Substitutions in a minibinder against a kinase inhibitor

Target, a kinase inhibitor protein: MTFTLSSNDITDGGVLPDAQVQAKGNTSPHLKWSGAPKGTKSYAITCYDPDAPTGSGFWHWTVANIPADVTELAAGGPVPATAVEGRTDFGEPGYGGAAPPPGHGPHRYIFTVFAVDTDRLEVTPEDSGAKYGFNLHFHTLAKASITATYENRG

Starting binder: GRFRMSRRMRRLLLRAIGEYVEEYGDEESRREFRRMARRAGESVRAMRRFLRRLRRRGYDDEEFMWMLDFVEEA

Folding the sequences together gives this model.
Amino acid sequence: MTFTLSSNDITDGGVLPDAQVQAKGNTSPHLKWSGAPKGTKSYAITCYDPDAPTGSGFWHWTVANIPADVTELAAGGPVPATAVEGRTDFGEPGYGGAAPPPGHGPHRYIFTVFAVDTDRLEVTPEDSGAKYGFNLHFHTLAKASITATYENRG
Amino acid sequence: GRFRMSRRMRRLLLRAIGEYVEEYGDEESRREFRRMARRAGESVRAMRRFLRRLRRRGYDDEEFMWMLDFVEEA
Repeated sequence: MTFTLSSNDITDGGVLPDAQVQAKGNTSPHLKWSGAPKGTKSYAITCYDPDAPTGSGFWHWTVANIPADVTELAAGGPVPATAVEGRTDFGEPGYGGAAPPPGHGPHRYIFTVFAVDTDRLEVTPEDSGAKYGFNLHFHTLAKASITATYENRG
Repeated sequence: GRFRMSRRMRRLLLRAIGEYVEEYGDEESRREFRRMARRAGESVRAMRRFLRRLRRRGYDDEEFMWMLDFVEEA
């Protein structure tokens, strides 16, 4: 069984749509996943830009504790009531769209779903993306990603 | 925001770095990790310095970058 992630809005290897850009639509994409391994108790989702000029990337979205019977999120949400959205590097919980600096060239926006081995990852809305990544490292059974790029030509 | 990394978090981060270097690192990086772990143990400053060194060598994949981000927050 292969764990996979797809989207009606994001094409892997494609350009990130305007709907997902912070200054434009600023809307989380549709995401659908399947093929989770045995033992999956919940899911998590992230959107991460490793190319941001911060030295250590930029977290655009963190979500944990998505119930194991949920395998799809609509564009724009909401996330399931039991899920938690963490603080992005914009400083607030919830999806914040792509915002690469003008003239910096294309940045990768990596959307990842994680199959998690506990029904409750110990994270809060105030925790940083790095804290989500840390906790996920020790609880992830499988992950799947789609990557889009976006460039602000100035 | 900065935060203070607990003793448990430091131990787990050291393990995660070790697992990463074993799976994805070159032999020099593995040797450097073992030396750092032996000499400095769970020191956040030592782990930060080690990860920054790897970053300068071009490590930039997602798994590496969350560890770097985590230690930079500490």

All structures and binding effects described here are computed predictions rather than measurements.

1. The first variant changes alanine 16 to glycine and glutamate 19 to leucine. In the starting binder, which serves as the baseline, Ala16 rests against target His137 and Glu19 hydrogen-bonds to it. The variant shows reduced predicted binding. It has no reliable placement on the target, perhaps because glycine loosens the first helix and leucine cannot supply the hydrogen bond.

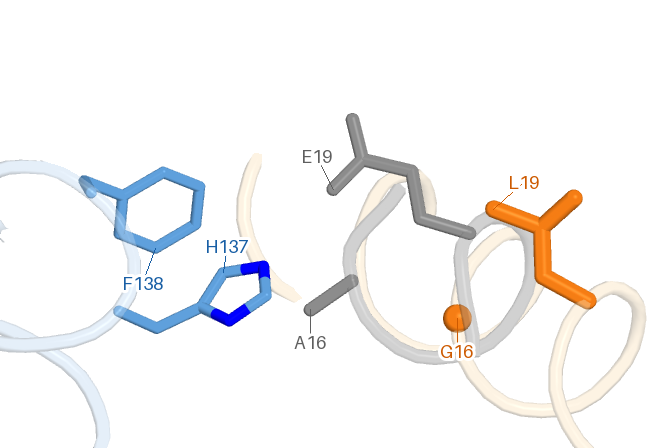
Alanine 16 to glycine and glutamate 19 to leucine, with old side chains gray, new ones orange, and target His137 and Phe138 blue. Dashes in these pictures mark polar contacts in a single prediction; the description keeps to bonds found in a majority of the models.

2. The substitutions are methionine 9 to valine, leucine 12 to methionine, glutamate 19 to glycine and glutamate 63 to proline. Binder Met9 and Leu12 cover target Phe134, with Leu12 also reaching Phe138; the glutamates bond to target His137 and Lys143, respectively. This variant is predicted to associate far less readily than the baseline. Its contacts are uncertain, but glycine and proline could destabilize both contacting helices.

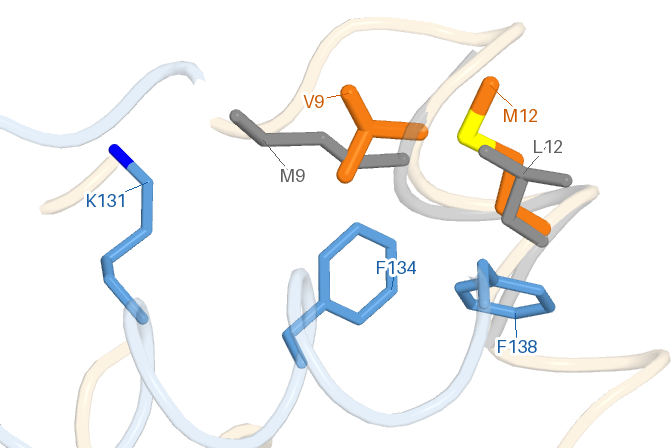
Leucine 12 to methionine and methionine 9 to valine, overlaid on the baseline pose near target Lys131, Phe134 and Phe138.

3. Next come alanine 16 to asparagine, methionine 65 to leucine and leucine 68 to tyrosine. The alanine touches target His137, the methionine target Tyr48 and Ser56, and the leucine that same serine. Compared with the baseline, the variant shows a large loss of predicted affinity. No clear binding mode emerges; the altered shapes may fit these surfaces poorly.

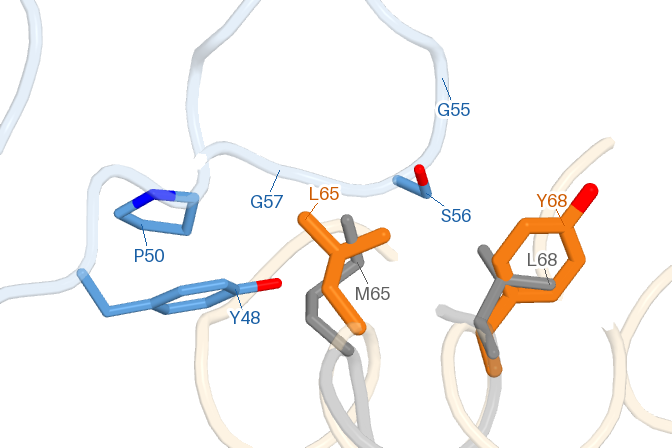
Methionine 65 to leucine and leucine 68 to tyrosine near target Tyr48, Pro50 and Ser56.

4. This variant combines aspartate 60 to asparagine, methionine 65 to phenylalanine and aspartate 69 to asparagine. Binder Asp60 forms a salt bridge with target Arg108, and Met65 lies against target Tyr48 and Ser56. Binder Asp69 hydrogen-bonds to target Ser56 and Trp59, close to the target's negative Asp89. Predicted binding far outperforms the baseline, and all three substitutions carry forward. Binder Phe65 spreads over target Tyr48 and the Gly55 to Gly57 loop, while Asn69 keeps the bond to target Ser56. Broader packing and relief of charge repulsion may outweigh the lost salt bridges to target Arg108 and Lys143, though neither effect is isolated.

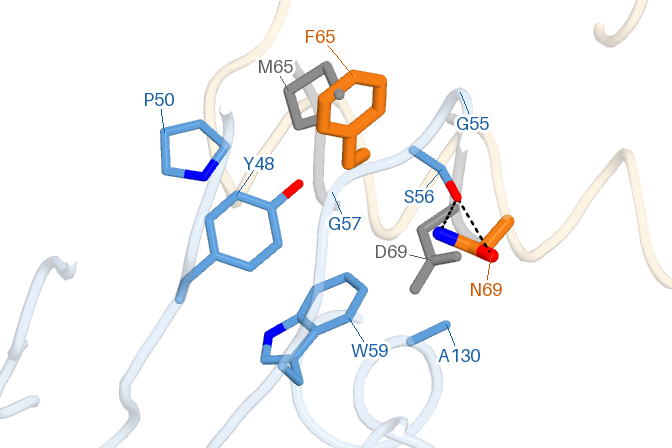
Methionine 65 to phenylalanine and aspartate 69 to asparagine near target Tyr48, Ser56, Trp59 and Ala130.

5. The substitutions are alanine 16 to glutamate, tryptophan 66 to glutamine and phenylalanine 70 to leucine. All three original residues lie against the target helix spanning Ala130 to Phe138, and the tryptophan also reaches target Trp59. Taken as a whole, the variant is expected to bind far less tightly than the baseline. Its position is unresolved; removing both aromatic rings probably leaves this largely nonpolar surface poorly covered.

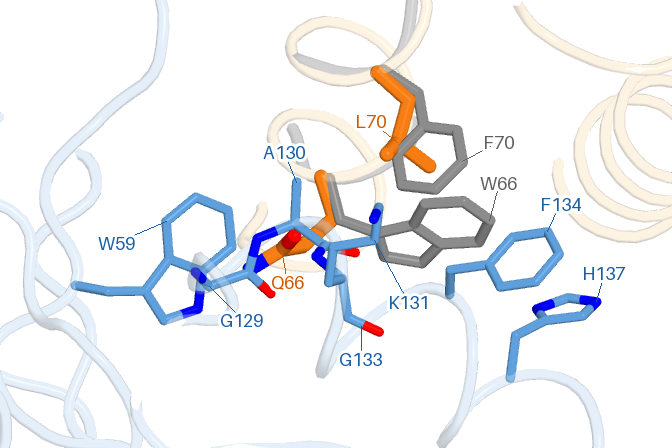
Tryptophan 66 to glutamine and phenylalanine 70 to leucine, overlaid on the baseline pose near target Trp59, Ala130 and Phe134.

6. This variant changes leucine 12 to glutamine, glutamate 62 to tryptophan, glutamate 63 to arginine and phenylalanine 65 to proline. On the target, the leucine meets Phe134 and Phe138, the glutamates bond to Thr46, Trp59 and His137, and the phenylalanine covers Tyr48. With these substitutions, binding is predicted to weaken sharply. No dependable complex results, plausibly because proline disrupts the fourth helix and tryptophan crowds a hydrogen-bonding site.

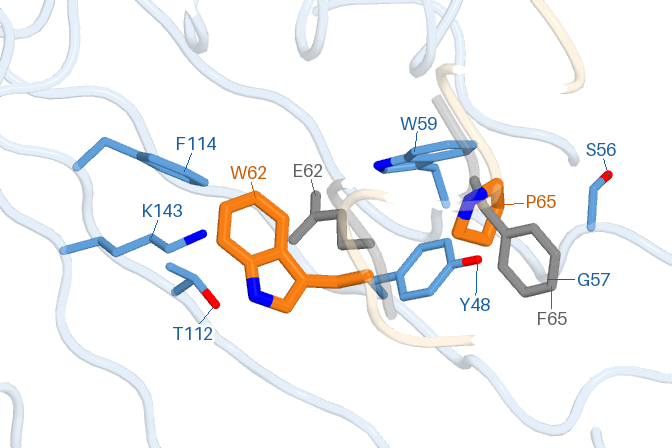
Glutamate 62 to tryptophan and phenylalanine 65 to proline, overlaid on the baseline pose near target Tyr48, Ser56 and Trp59.

7. Next are arginine 55 to lysine and asparagine 60 to aspartate. Binder Arg55 hydrogen-bonds to the backbone of target Gly55, while Asn60 only grazes target Tyr48, Pro50 and Arg108. The variant shows improved predicted binding and becomes the baseline. The lysine keeps the backbone bond, and the aspartate restores the salt bridge to target Arg108. That attraction may outweigh repulsion from nearby target Asp51, although the lysine could also contribute.

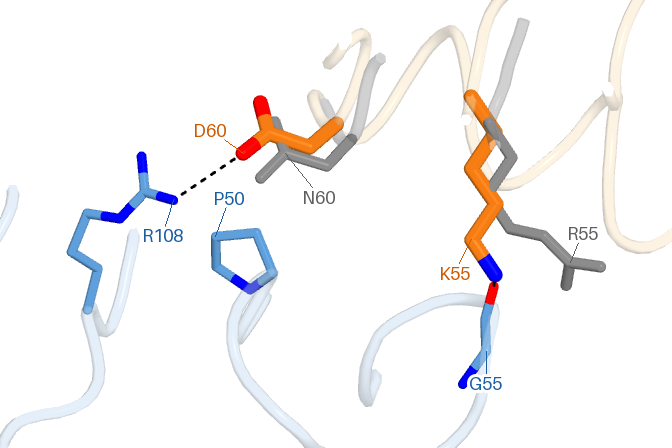
Asparagine 60 to aspartate and arginine 55 to lysine near target Pro50, Gly55 and Arg108.

8. The substitutions are tyrosine 24 to phenylalanine, glutamate 63 to isoleucine and asparagine 69 to histidine. The tyrosine brushes target Lys143, the glutamate bonds to target His137, and the asparagine bonds to target Ser56. The modelled variant associates far less readily than the baseline. Its contacts cannot be assigned; histidine may be too bulky beside the serine, and isoleucine offers no side-chain hydrogen bond.

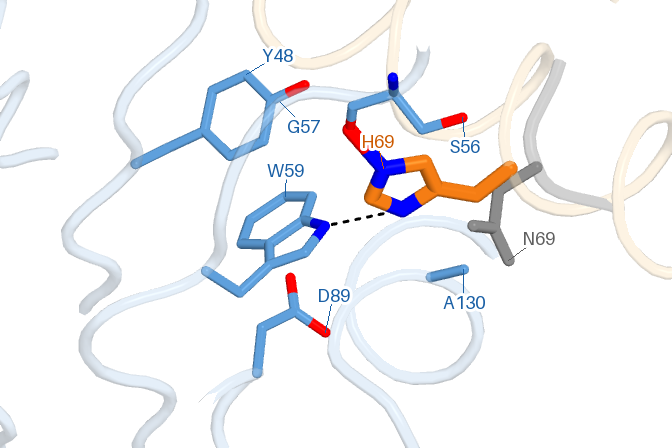
Asparagine 69 to histidine near target Ser56, Trp59, Asp89 and Ala130.

9. This variant pairs glutamate 42 to aspartate with tryptophan 66 to methionine. Binder Glu42 has no lasting target contact, whereas Trp66 spans target Trp59, Ala130, Gly133, Phe134 and His137. Relative to the baseline, predicted affinity drops steeply. The binder finds no settled position, suggesting that, with these neighbors, methionine cannot replace the broad indole ring.

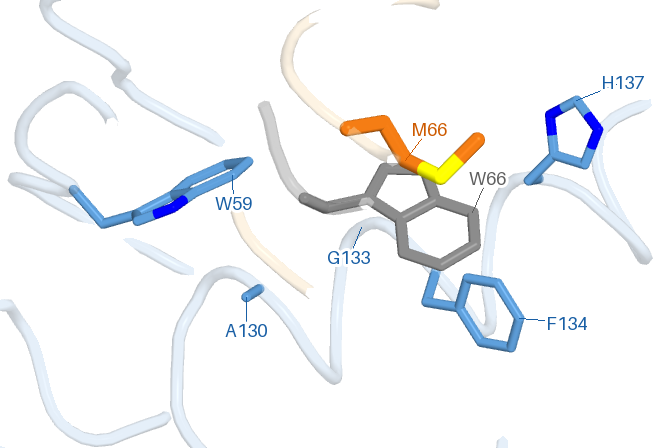
Tryptophan 66 to methionine near target Trp59, Gly133, Phe134 and His137.

10. The substitutions are leucine 13 to phenylalanine, alanine 16 to glycine and aspartate 60 to glutamate. The leucine skims target Phe134, the alanine meets target His137 and Phe138, and the aspartate pairs with target Arg108. Computed binding falls far short of the baseline. The arrangement is uncertain, but glycine may again weaken the helix, and a longer acid may misalign the salt bridge.

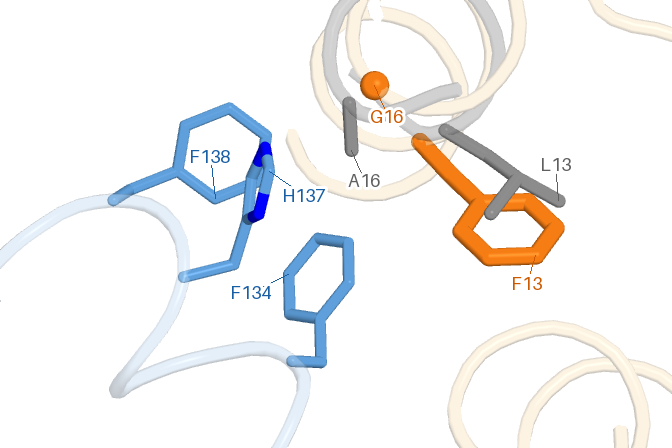
Alanine 16 to glycine and leucine 13 to phenylalanine near target Phe134, His137 and Phe138.

11. Next come arginine 15 to lysine, glutamate 62 to tyrosine and glutamate 63 to arginine. The arginine leans on target Phe138, and the glutamates hydrogen-bond to target Thr46, Trp59 and His137. This variant is expected to bind much less tightly than the baseline. Without a trustworthy placement, disruption of those hydrogen bonds is only a possible cause.

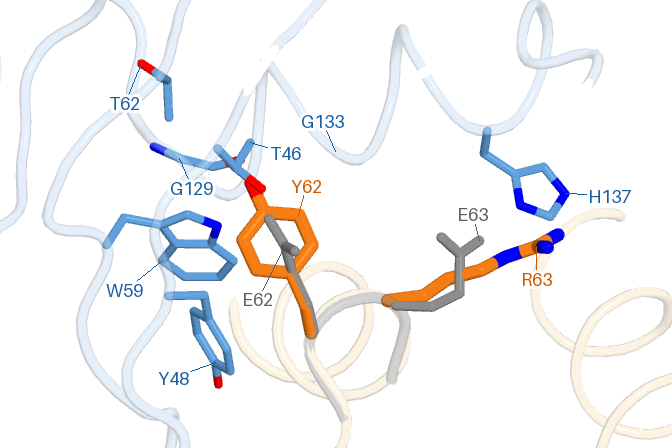
Glutamate 62 to tyrosine and glutamate 63 to arginine, overlaid on the baseline pose near target Thr46, Trp59 and His137.

12. This variant changes arginine 15 to tryptophan, alanine 16 to serine and aspartate 60 to isoleucine. The arginine and alanine both touch target Phe138, and the aspartate pairs with target Arg108. If these substitutions are introduced, predicted binding weakens greatly. New contacts are unclear, though isoleucine cannot form the salt bridge and serine adds polarity beside an aromatic ring.

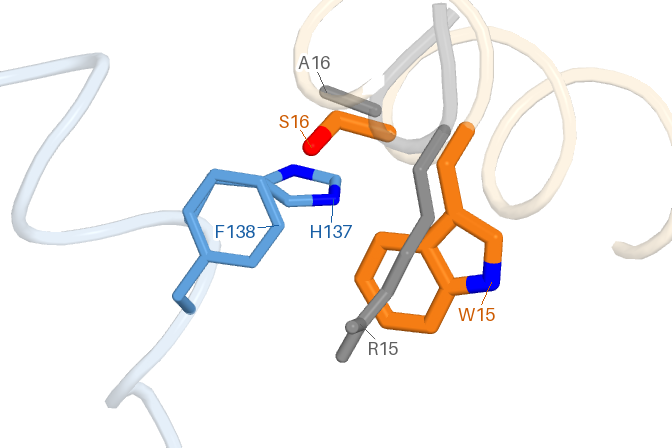
Arginine 15 to tryptophan and alanine 16 to serine, overlaid on the baseline pose near target His137 and Phe138.

13. The substitutions are arginine 15 to lysine, alanine 16 to leucine and aspartate 61 to asparagine. The first two positions contact target Phe138, while the aspartate lightly touches target Tyr48. The variant shows greatly reduced predicted binding. Its orientation is unresolved; leucine may be too large where alanine lets the helices approach closely.

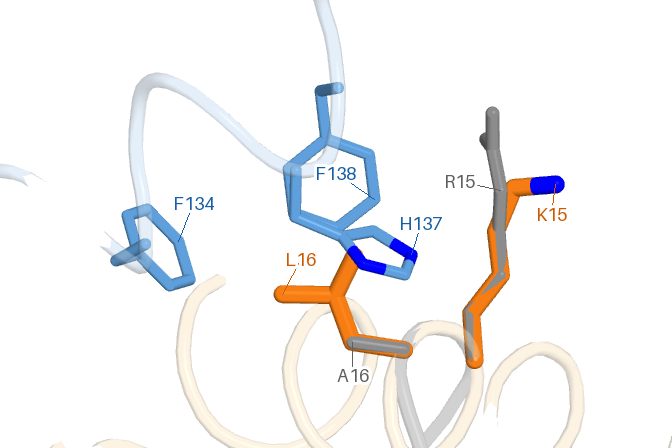
Alanine 16 to leucine and arginine 15 to lysine, overlaid on the baseline pose near target Phe134, His137 and Phe138.

14. This variant pairs arginine 15 to asparagine with phenylalanine 65 to tyrosine. The arginine lies along target Phe138, and the phenylalanine against target Tyr48 and Ser56. The variant is predicted to associate much less readily than the baseline. Binder Tyr65 keeps the same partners, but Asn15 loses steady contact and Glu62 no longer packs against target Thr46. Either the lost packing or the cost of burying a hydroxyl could be responsible.

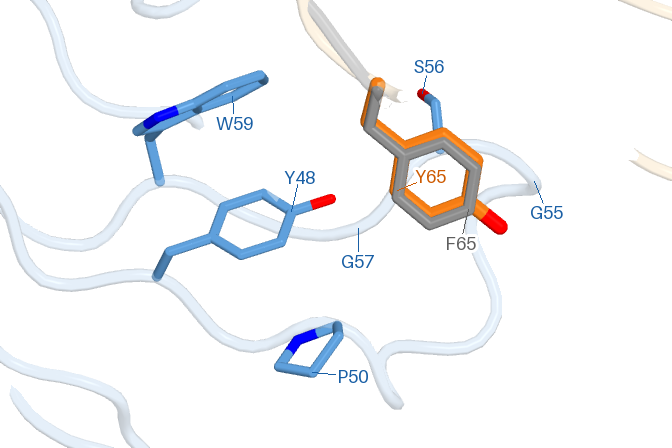
Phenylalanine 65 to tyrosine near target Tyr48, Pro50, Ser56 and Trp59.

15. Next are lysine 55 to valine, aspartate 60 to phenylalanine and glutamate 62 to asparagine. On the target, the lysine bonds to the Gly55 backbone, the aspartate to Arg108, and the glutamate to Thr46 and Trp59. Compared with the baseline, the variant shows a large loss of computed affinity. It docks inconclusively, plausibly because several polar anchors are removed or shortened together.

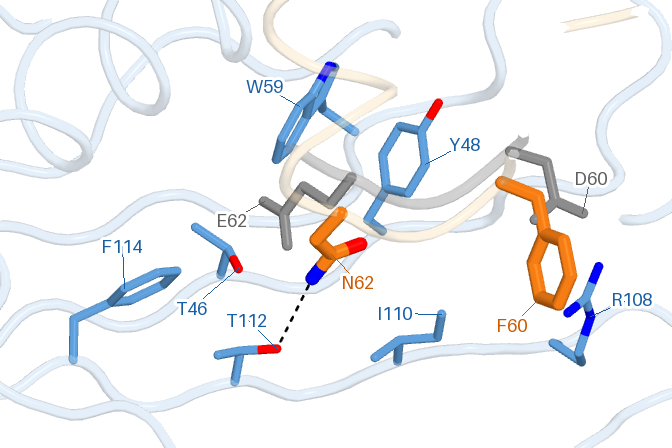
Glutamate 62 to asparagine and aspartate 60 to phenylalanine near target Thr46, Trp59 and Arg108.

16. The substitutions are tryptophan 66 to methionine, asparagine 69 to histidine and phenylalanine 70 to serine. Both aromatic residues cover target Ala130 and Phe134, and the asparagine bonds to target Ser56. Predicted binding underperforms the baseline by a wide margin. No reliable geometry emerges; serine probably cannot cover the surface that the tryptophan vacates.

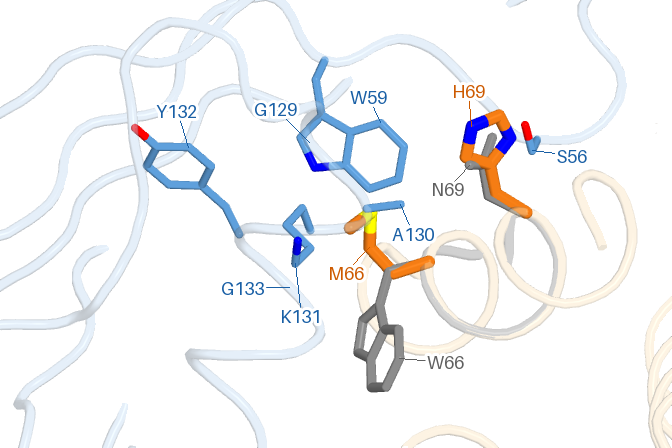
Tryptophan 66 to methionine and asparagine 69 to histidine, overlaid on the baseline pose near target Ser56, Trp59 and Ala130.

17. This variant changes aspartate 60 to leucine, glutamate 62 to leucine, glutamate 63 to aspartate and phenylalanine 65 to glutamate. The original acids engage target Arg108, Thr46, Trp59 and His137, and the ring meets target Tyr48 and Ser56. The variant is expected to bind far less tightly than the baseline. Its contacts are undetermined, but nonpolar groups at polar sites and a charge at a packing site are likely mismatches.

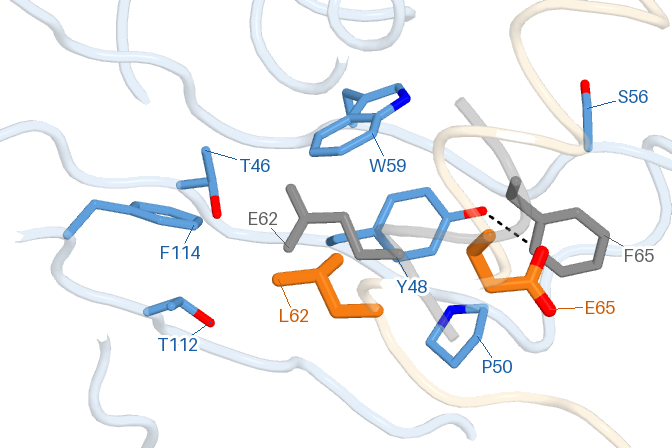
Glutamate 62 to leucine and phenylalanine 65 to glutamate near target Thr46, Tyr48, Ser56 and Trp59.

18. The substitutions are leucine 14 to valine, glutamate 42 to aspartate, phenylalanine 65 to methionine and tryptophan 66 to methionine. The first two positions make no steady target contact. Binder Phe65 touches target Tyr48 and Ser56, and Trp66 bridges target Trp59 and the helix around Phe134. With these substitutions, binding is predicted to improve, and the variant becomes the baseline. The binder shifts: its Met65 meets target Tyr48, Pro50 and Ser56, with a backbone hydrogen bond to Tyr48, and its Met66 lies against target Tyr48 and Trp59. Binder Phe3 now covers target Ala130, Lys131 and Phe134, while Ala16 and Glu19 leave target His137. Variant 9 shares the substitutions at 42 and 66, so the difference lies with binder Met65, Val14 or both. Since the valine stays off the target, a flexible Met65 permitting the new fit is the more direct inference.

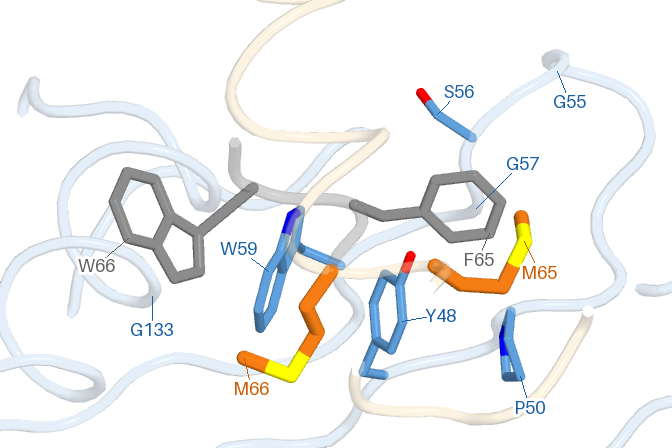
Phenylalanine 65 to methionine and tryptophan 66 to methionine near target Tyr48, Pro50, Ser56 and Trp59.

Variant 18 is the best overall, with a confidently modelled interface and far better predicted binding than the start. It differs from the starting binder by Val14, Asp42, Lys55, Met66 and Asn69.

Final binder: GRFRMSRRMRRLLVRAIGEYVEEYGDEESRREFRRMARRAGDSVRAMRRFLRRLKRRGYDDEEFMMMLNFVEEA

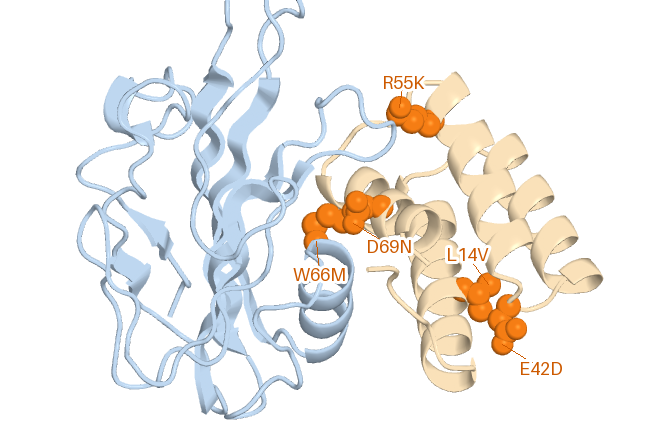
The final complex, with the target pale blue, the binder pale orange and side chains that differ from the start as orange spheres.

The predictions favor nonpolar cover over the target helix from Ala130 to Phe138. Binder Phe3 and Phe70 supply aromatic rings there, supported by Met5, Met9, Leu12, Leu13 and a small Ala16. Around target Tyr48 and Trp59, they favor hydrophobic residues at binder positions 65 and 66, best chosen together: phenylalanine with tryptophan, or two methionines in the shifted arrangement.

The favored polar anchors are binder Lys55 at the target Gly55 backbone, binder Asp60 at target Arg108, and a neutral binder Asn69 bonding to target Ser56 and Trp59. Every improved variant also retains its Glu62 and Glu63.

The predictions disfavor glycine or proline in the contacting helices, larger residues at binder position 16, hydrophobic replacements for the acids at 60 and 62, and removal of aromatic cover with nothing to take its place. Because every variant combines substitutions, these preferences are inferred from groups of changes.